Nanobody substitutions against a Cyclobacteriaceae N-acetylglutamate synthase

The target is a GNAT-family N-acetylglutamate synthase from Cyclobacteriaceae. The site is a helical surface where small and hydrophobic residues lie among charged and polar ones.

Target sequence: MVQITPAHRSHLPQIQEMAKVIWPLTFGAILSQKQLAYMLEMMYSLPSLQQQMEEKGHRFLIAQKDRKAVGFCSYELHYMGSPDLKIHKLYLLPEAQGKGTGREILTYLEKTARKNGMESMLLNVNKFNHNAYGFYISQGFNQIAAEVIPIGNGFVMDDFILEKKI

Starting nanobody (VHH) sequence: QVQLQESGGGLVQAGGSLRLSCAASGNTSSIFLYGWYRQAPGKEREFVAGIVRRYTYYADSVKGRFTISRDNAKNTVYLQMNSLKPEDTAVYYCAAWDLKKKEEYWGQGTQVTVSS

Co-folded model of the target and the binder:
Amino acid sequence: MVQITPAHRSHLPQIQEMAKVIWPLTFGAILSQKQLAYMLEMMYSLPSLQQQMEEKGHRFLIAQKDRKAVGFCSYELHYMGSPDLKIHKLYLLPEAQGKGTGREILTYLEKTARKNGMESMLLNVNKFNHNAYGFYISQGFNQIAAEVIPIGNGFVMDDFILEKKI
Amino acid sequence: QVQLQESGGGLVQAGGSLRLSCAASGNTSSIFLYGWYRQAPGKEREFVAGIVRRYTYYADSVKGRFTISRDNAKNTVYLQMNSLKPEDTAVYYCAAWDLKKKEEYWGQGTQVTVSS
């Protein structure tokens, strides 16, 4: 079984190191290396992670198995002023995939959403990330939109927006 | 200051195999990601395979046929190419990325030609 616990500032370097491994594996065949490097800096530099946690209200989780970190997640309550929990990050190292770890994280988030009076969970998934899309559909999410999202430096992300009502 | 040198290209019949090598020299201690790319005449360079730490990933067109690996003692990255097809004909480039320094390094390429 995996243990899911809140992360603090001291865990951010560990989250960054996991992201540096997971992002090439997830997106390396989808995104150019220039875009991948840009997005890792933009979203996973230590200053950026700290700002997300401490200024933007993102809450972080670490998933551990046998006291080894195998994944991380971040989420936001009352996303855009609505009663929605936004999952900003949910990423697993390969050894934790296909073993129910993602479902355990989603169960944790669903409990958190209910405890805090949220009515749904929202997330973005890149349209070419078929494995993640299939996973979220299997977990009761439904596609509610598609967006092309400018992320700066001339780059975009082609995303589906998925929702699970609670 | 990383230099990459590819070798092992050549002419091979369809269905055959080749093993490409990419020798890395210079200060490689902060290189995080190695990859192979290829470029056919008149086409854009495309991703083939990548390796980060112990993990590997592949373009769909080569999954099951190509294997990327790394020998840290020799500071060398390999691409084992099996079941080669004429559409695999291209110049193959090794690449390395230092995400902290925001530097990318490329070799000069090695030609692979697959004849029918």

Residues are numbered sequentially along each chain, without an antibody numbering scheme. All structures and outcomes here come from comparing computed models of the interface, and none is measured. Each step makes one substitution in the template, meaning the best design so far.

Problem: What does Y55A, in the binder's CDR2, do to the starting design?

Solution: It is expected to hurt badly. Y55 rests against target V21, L25 and P94 and hydrogen bonds to E95. With alanine the nanobody cannot be placed reliably, probably because a methyl group replaces neither the ring nor its hydroxyl.

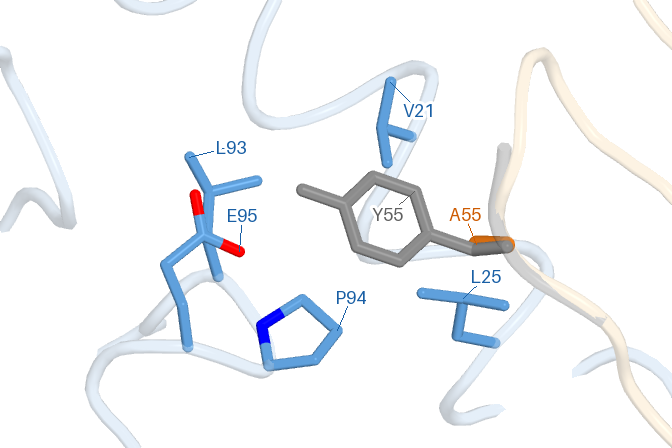
Y55A laid onto the template's pose, with the old side chain gray, the new one orange, and target V21, L25, P94 and E95 blue. Each close-up shows one of several predicted models, with close polar atoms joined by dashes; the text counts only contacts that most of the models share.

Problem: How does Y55V, with a branched side chain, fare?

Solution: A large loss is expected, and the binding pose is again uncertain. Valine is hydrophobic, but it seems too short to span target V21, L25 and P94 as tyrosine does.

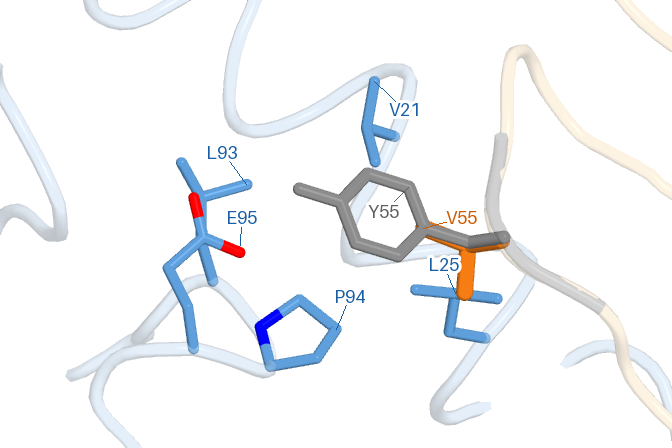
Y55V laid onto the template's pose, near target V21, L25, P94 and E95.

Problem: What about the longer side chain of Y55L?

Solution: This too is expected to hurt greatly, and no dependable pose emerges. The three variants together suggest that the position needs tyrosine's flat ring, its hydrogen bond to target E95, or both.

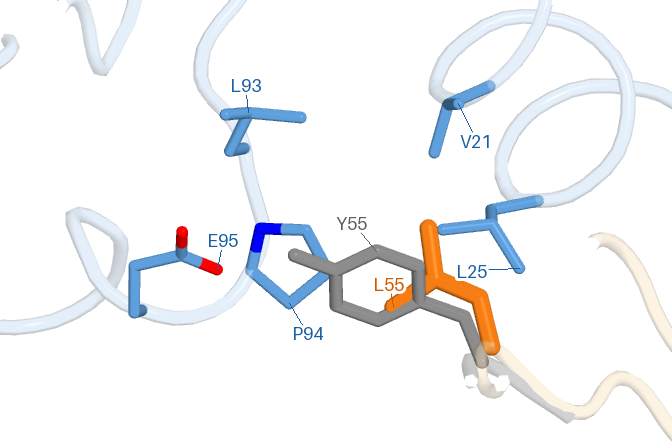
Y55L overlaid on the template's pose, beside target V21, L25, P94 and E95.

Problem: What follows from L33S in CDR1?

Solution: It is expected to hurt. Binder L33 only grazes target P24 and Q33, and serine makes no consistent contact. So light a touch hardly explains the loss, and the leucine may also support its own loop.

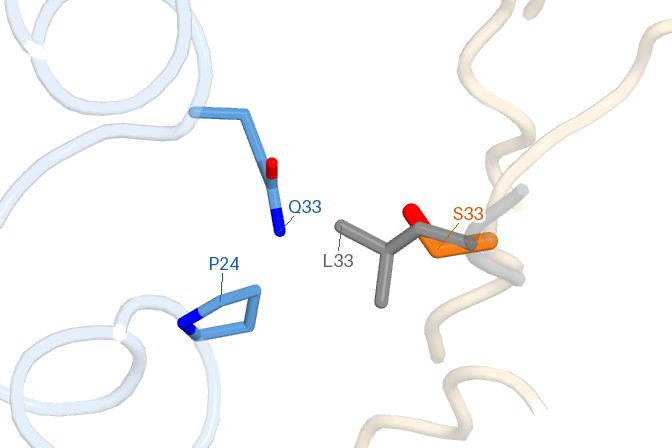
L33S beside target P24 and Q33.

Problem: How does the charge introduced by Y57K affect CDR2?

Solution: The substitution is expected to hurt severely. Binder Y57 lies across target P24, L25 and G28, whereas the lysine variant finds no convincing placement. That uncharged patch probably suits a flat ring better than a flexible, charged chain.

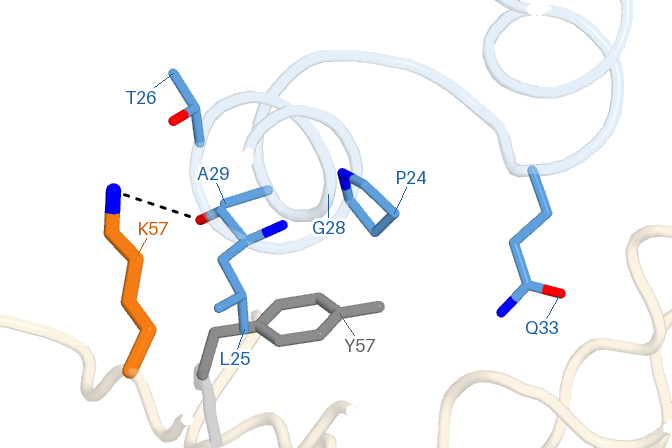
Y57K with target P24, L25, G28 and their neighbours.

Problem: What does L33V do in CDR1?

Solution: It is expected to hurt a great deal. In place of leucine's glancing contact with target P24 and Q33, the whole pose becomes uncertain. The contacts do not explain why valine fares worse than serine.

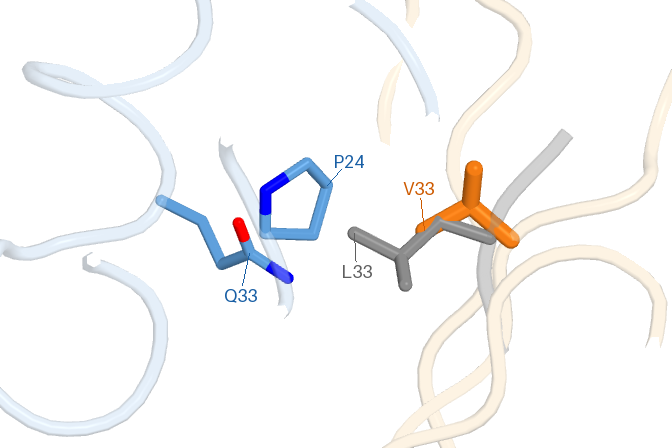
L33V laid onto the template's pose, near target P24 and Q33.

Problem: What happens when R53Q removes a charge from CDR2?

Solution: This is expected to help, and Q53 enters the template. Arginine forms a salt bridge with target E17 and touches V21, while glutamine keeps only the V21 contact. The salt bridge appears dispensable, and a shorter, neutral side chain may sit more easily beside the hydrophobic valine.

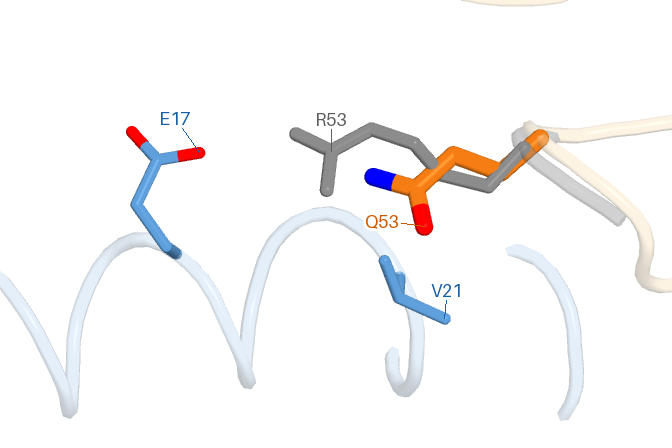
R53Q beside target E17 and V21.

Problem: How does this template respond to L33F in CDR1?

Solution: A large setback is expected. Binder L33 now rests on target P24, but phenylalanine holds no lasting contact. Elsewhere, binder W97 gains target L36 and binder E104 gains target Q33, while binder V52 loses target L25. The bulkier ring may be shifting the interface.

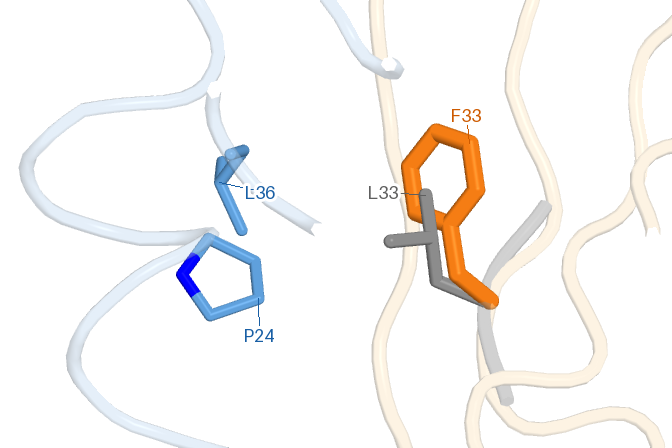
L33F with target P24 and L36.

Problem: What is the effect of W97V in CDR3?

Solution: It is expected to help, so V97 joins Q53 in the template. Tryptophan touches target Q33 and A37, valine touches only Q33, and binder V52 loses target L25. These losses do not explain the gain, though a compact side chain may let CDR3 settle with less crowding.

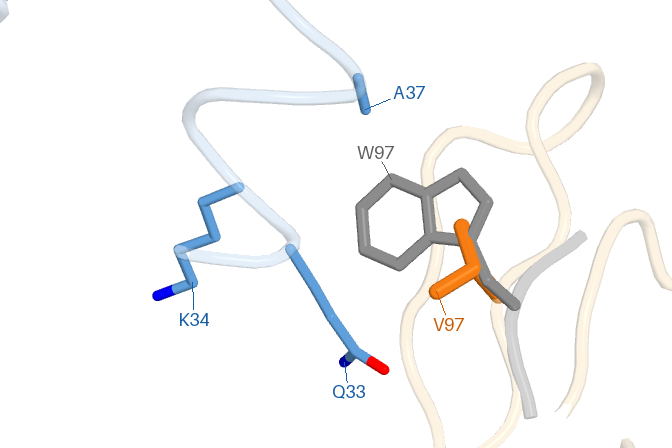
W97V near target Q33, K34 and A37.

Problem: How does Y57R fare in CDR2?

Solution: It is expected to hurt sharply. Tyrosine's packing against target P24, L25 and G28 gives way to an unresolved pose. Arginine has a flat tip, but like lysine it carries a charge that probably suits this patch poorly.

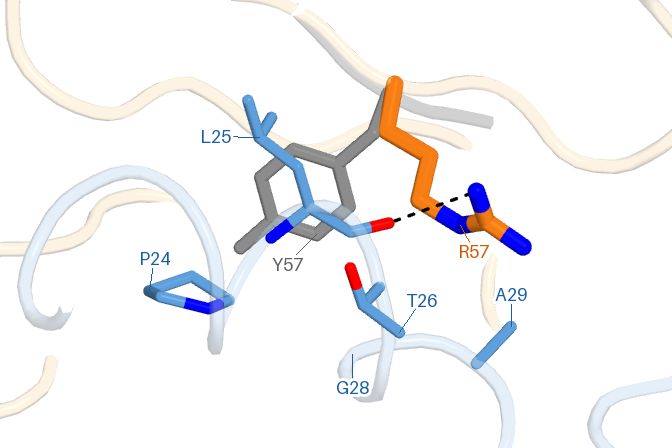
Y57R with target P24, L25, T26, G28 and A29.

Problem: What comes of R54K, which trades one positive CDR2 residue for another?

Solution: Little change is expected, and the template keeps R54. Arginine forms a salt bridge with target E95, while lysine has no persistent partner. That salt bridge therefore seems to add little to predicted binding.

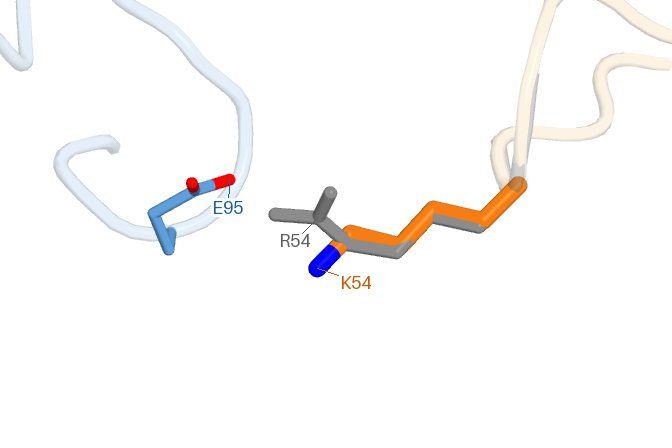
R54K beside target E95.

Problem: What does Y57K do now that the template carries R53Q+W97V?

Solution: Once more it is expected to hurt badly. The ring covering target P24, L25 and G28 is gone, and the nanobody has no trustworthy placement. The changes elsewhere apparently leave the demands of this position intact.

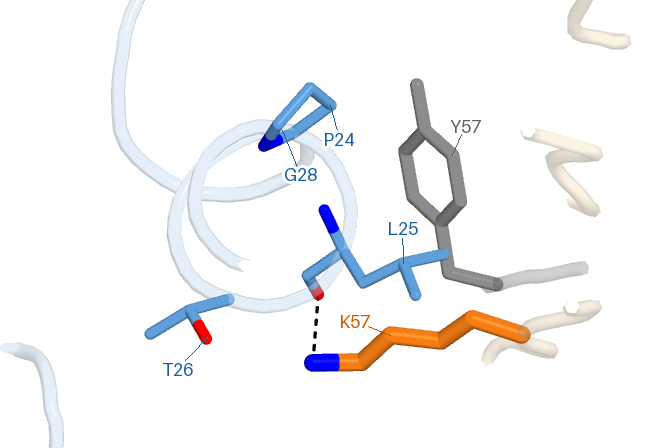
Y57K near target P24, L25, T26 and G28.

Problem: What happens when V52W enlarges a CDR2 side chain?

Solution: A steep loss is expected. Binder V52 sits against target P24, and with tryptophan no clear binding arrangement emerges. There is probably too little room for a double ring so close to the helix.

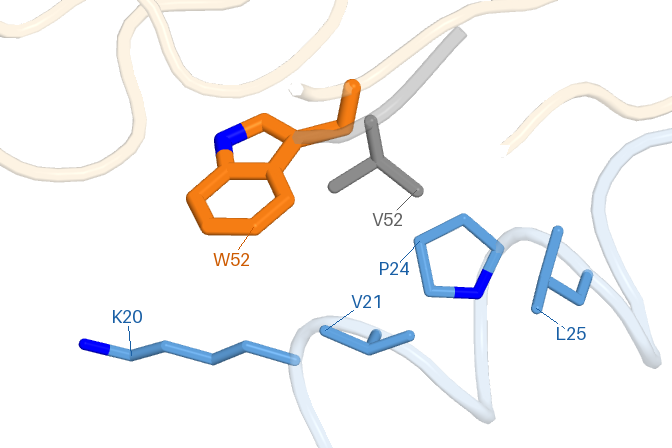
V52W laid onto the template's pose, near target K20, V21, P24 and L25.

Problem: What does Y57F, which removes a hydroxyl in CDR2, change?

Solution: It is expected to make little difference, and Y57 stays. Phenylalanine keeps the contacts with target P24 and L25 and gives up G28. Set beside lysine and arginine, this suggests that an uncharged ring matters here much more than the hydroxyl.

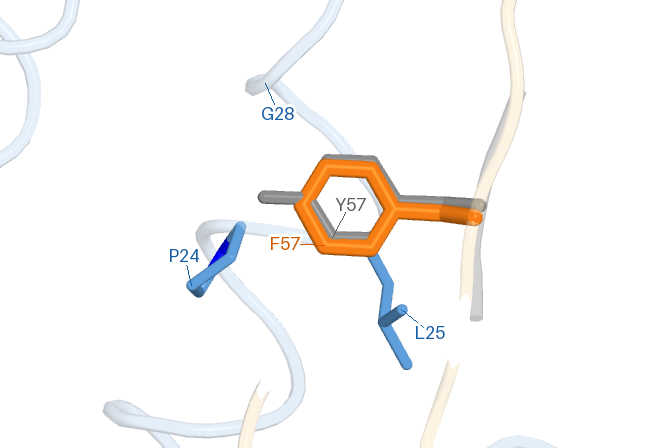
Y57F with target P24, L25 and G28.

Problem: How does F32W, with a larger ring in CDR1, fare?

Solution: It is expected to help, and W32 is carried forward. In the template, F32 touches target K20, P24 and L40. Tryptophan keeps P24 and L40, reaches A37 and hydrogen bonds to the K20 backbone, while binder V52 regains target L25. The gain plausibly comes from a broader ring with an NH donor, which phenylalanine lacks.

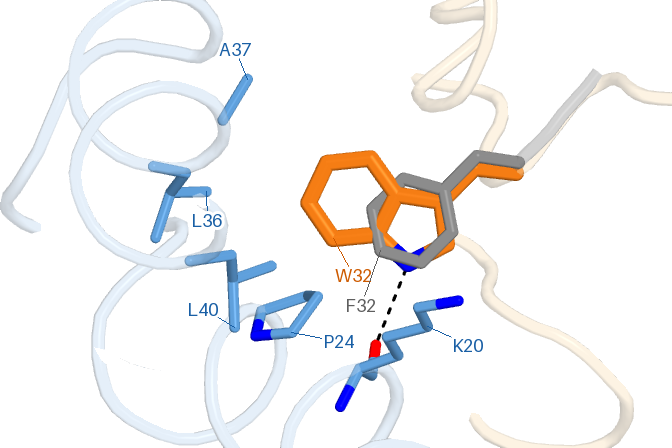
F32W among target K20, P24, L36, A37 and L40.

Problem: What does W32Y do at the same position?

Solution: It is expected to hurt greatly. Tyrosine also hydrogen bonds to the target's K20 backbone, and it lies against K20, P24 and L40. However, it misses A37, and binder V52 loses target L25. A hydrogen bond alone thus seems insufficient, which points to tryptophan's size and shape.

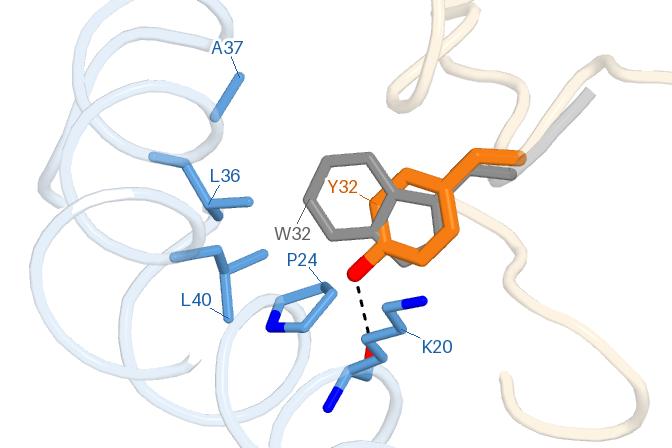
W32Y among target K20, P24, L36, A37 and L40.

Problem: What results from L33A in CDR1?

Solution: A large loss is expected. Alanine gives up leucine's contact with target P24. Binder L99 gains target L40, but binder W32 and V52 lose target A37 and L25 respectively. Since smaller and larger replacements all fare worse, leucine may be the size that holds its neighbours in place.

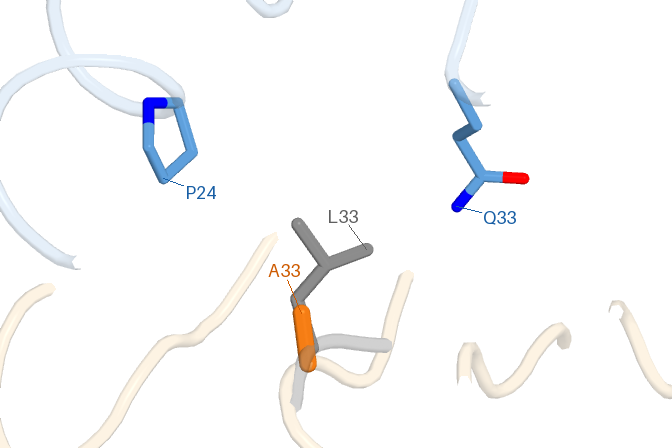
L33A beside target P24 and Q33.

The best design overall is F32W+R53Q+W97V. It is predicted to be far better than the starting nanobody, and its interface is modelled with confidence.

Final sequence: QVQLQESGGGLVQAGGSLRLSCAASGNTSSIWLYGWYRQAPGKEREFVAGIVQRYTYYADSVKGRFTISRDNAKNTVYLQMNSLKPEDTAVYYCAAVDLKKKEEYWGQGTQVTVSS

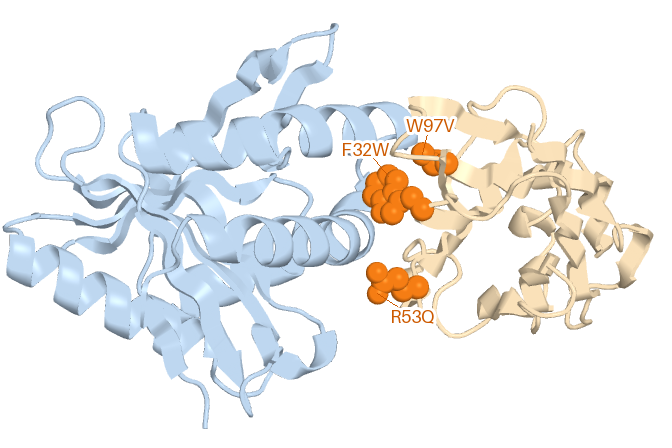
The final complex, with the target pale blue, the binder pale orange and the side chains of F32W+R53Q+W97V as orange spheres.

The predictions favor a binder that covers the target's helical surface with aromatic rings at three positions. Tryptophan at binder position 32 spans target P24, A37 and L40 and bonds to the K20 backbone. Tyrosine at 55 covers target V21, L25 and P94 and bonds to E95. Tyrosine or phenylalanine at 57 lies over target P24 and L25. Around these rings, the models prefer leucine at binder position 33, compact valines at 52 and 97, and neutral glutamine at 53, while 54 accepts arginine or lysine.

The predictions argue against aliphatic replacements for binder Y55, positive charge at 57, tryptophan at 52, tyrosine at 32, and shrinking or enlarging L33. They favor well-fitted rings and uncharged packing over preserving the salt bridges to target E17 and E95.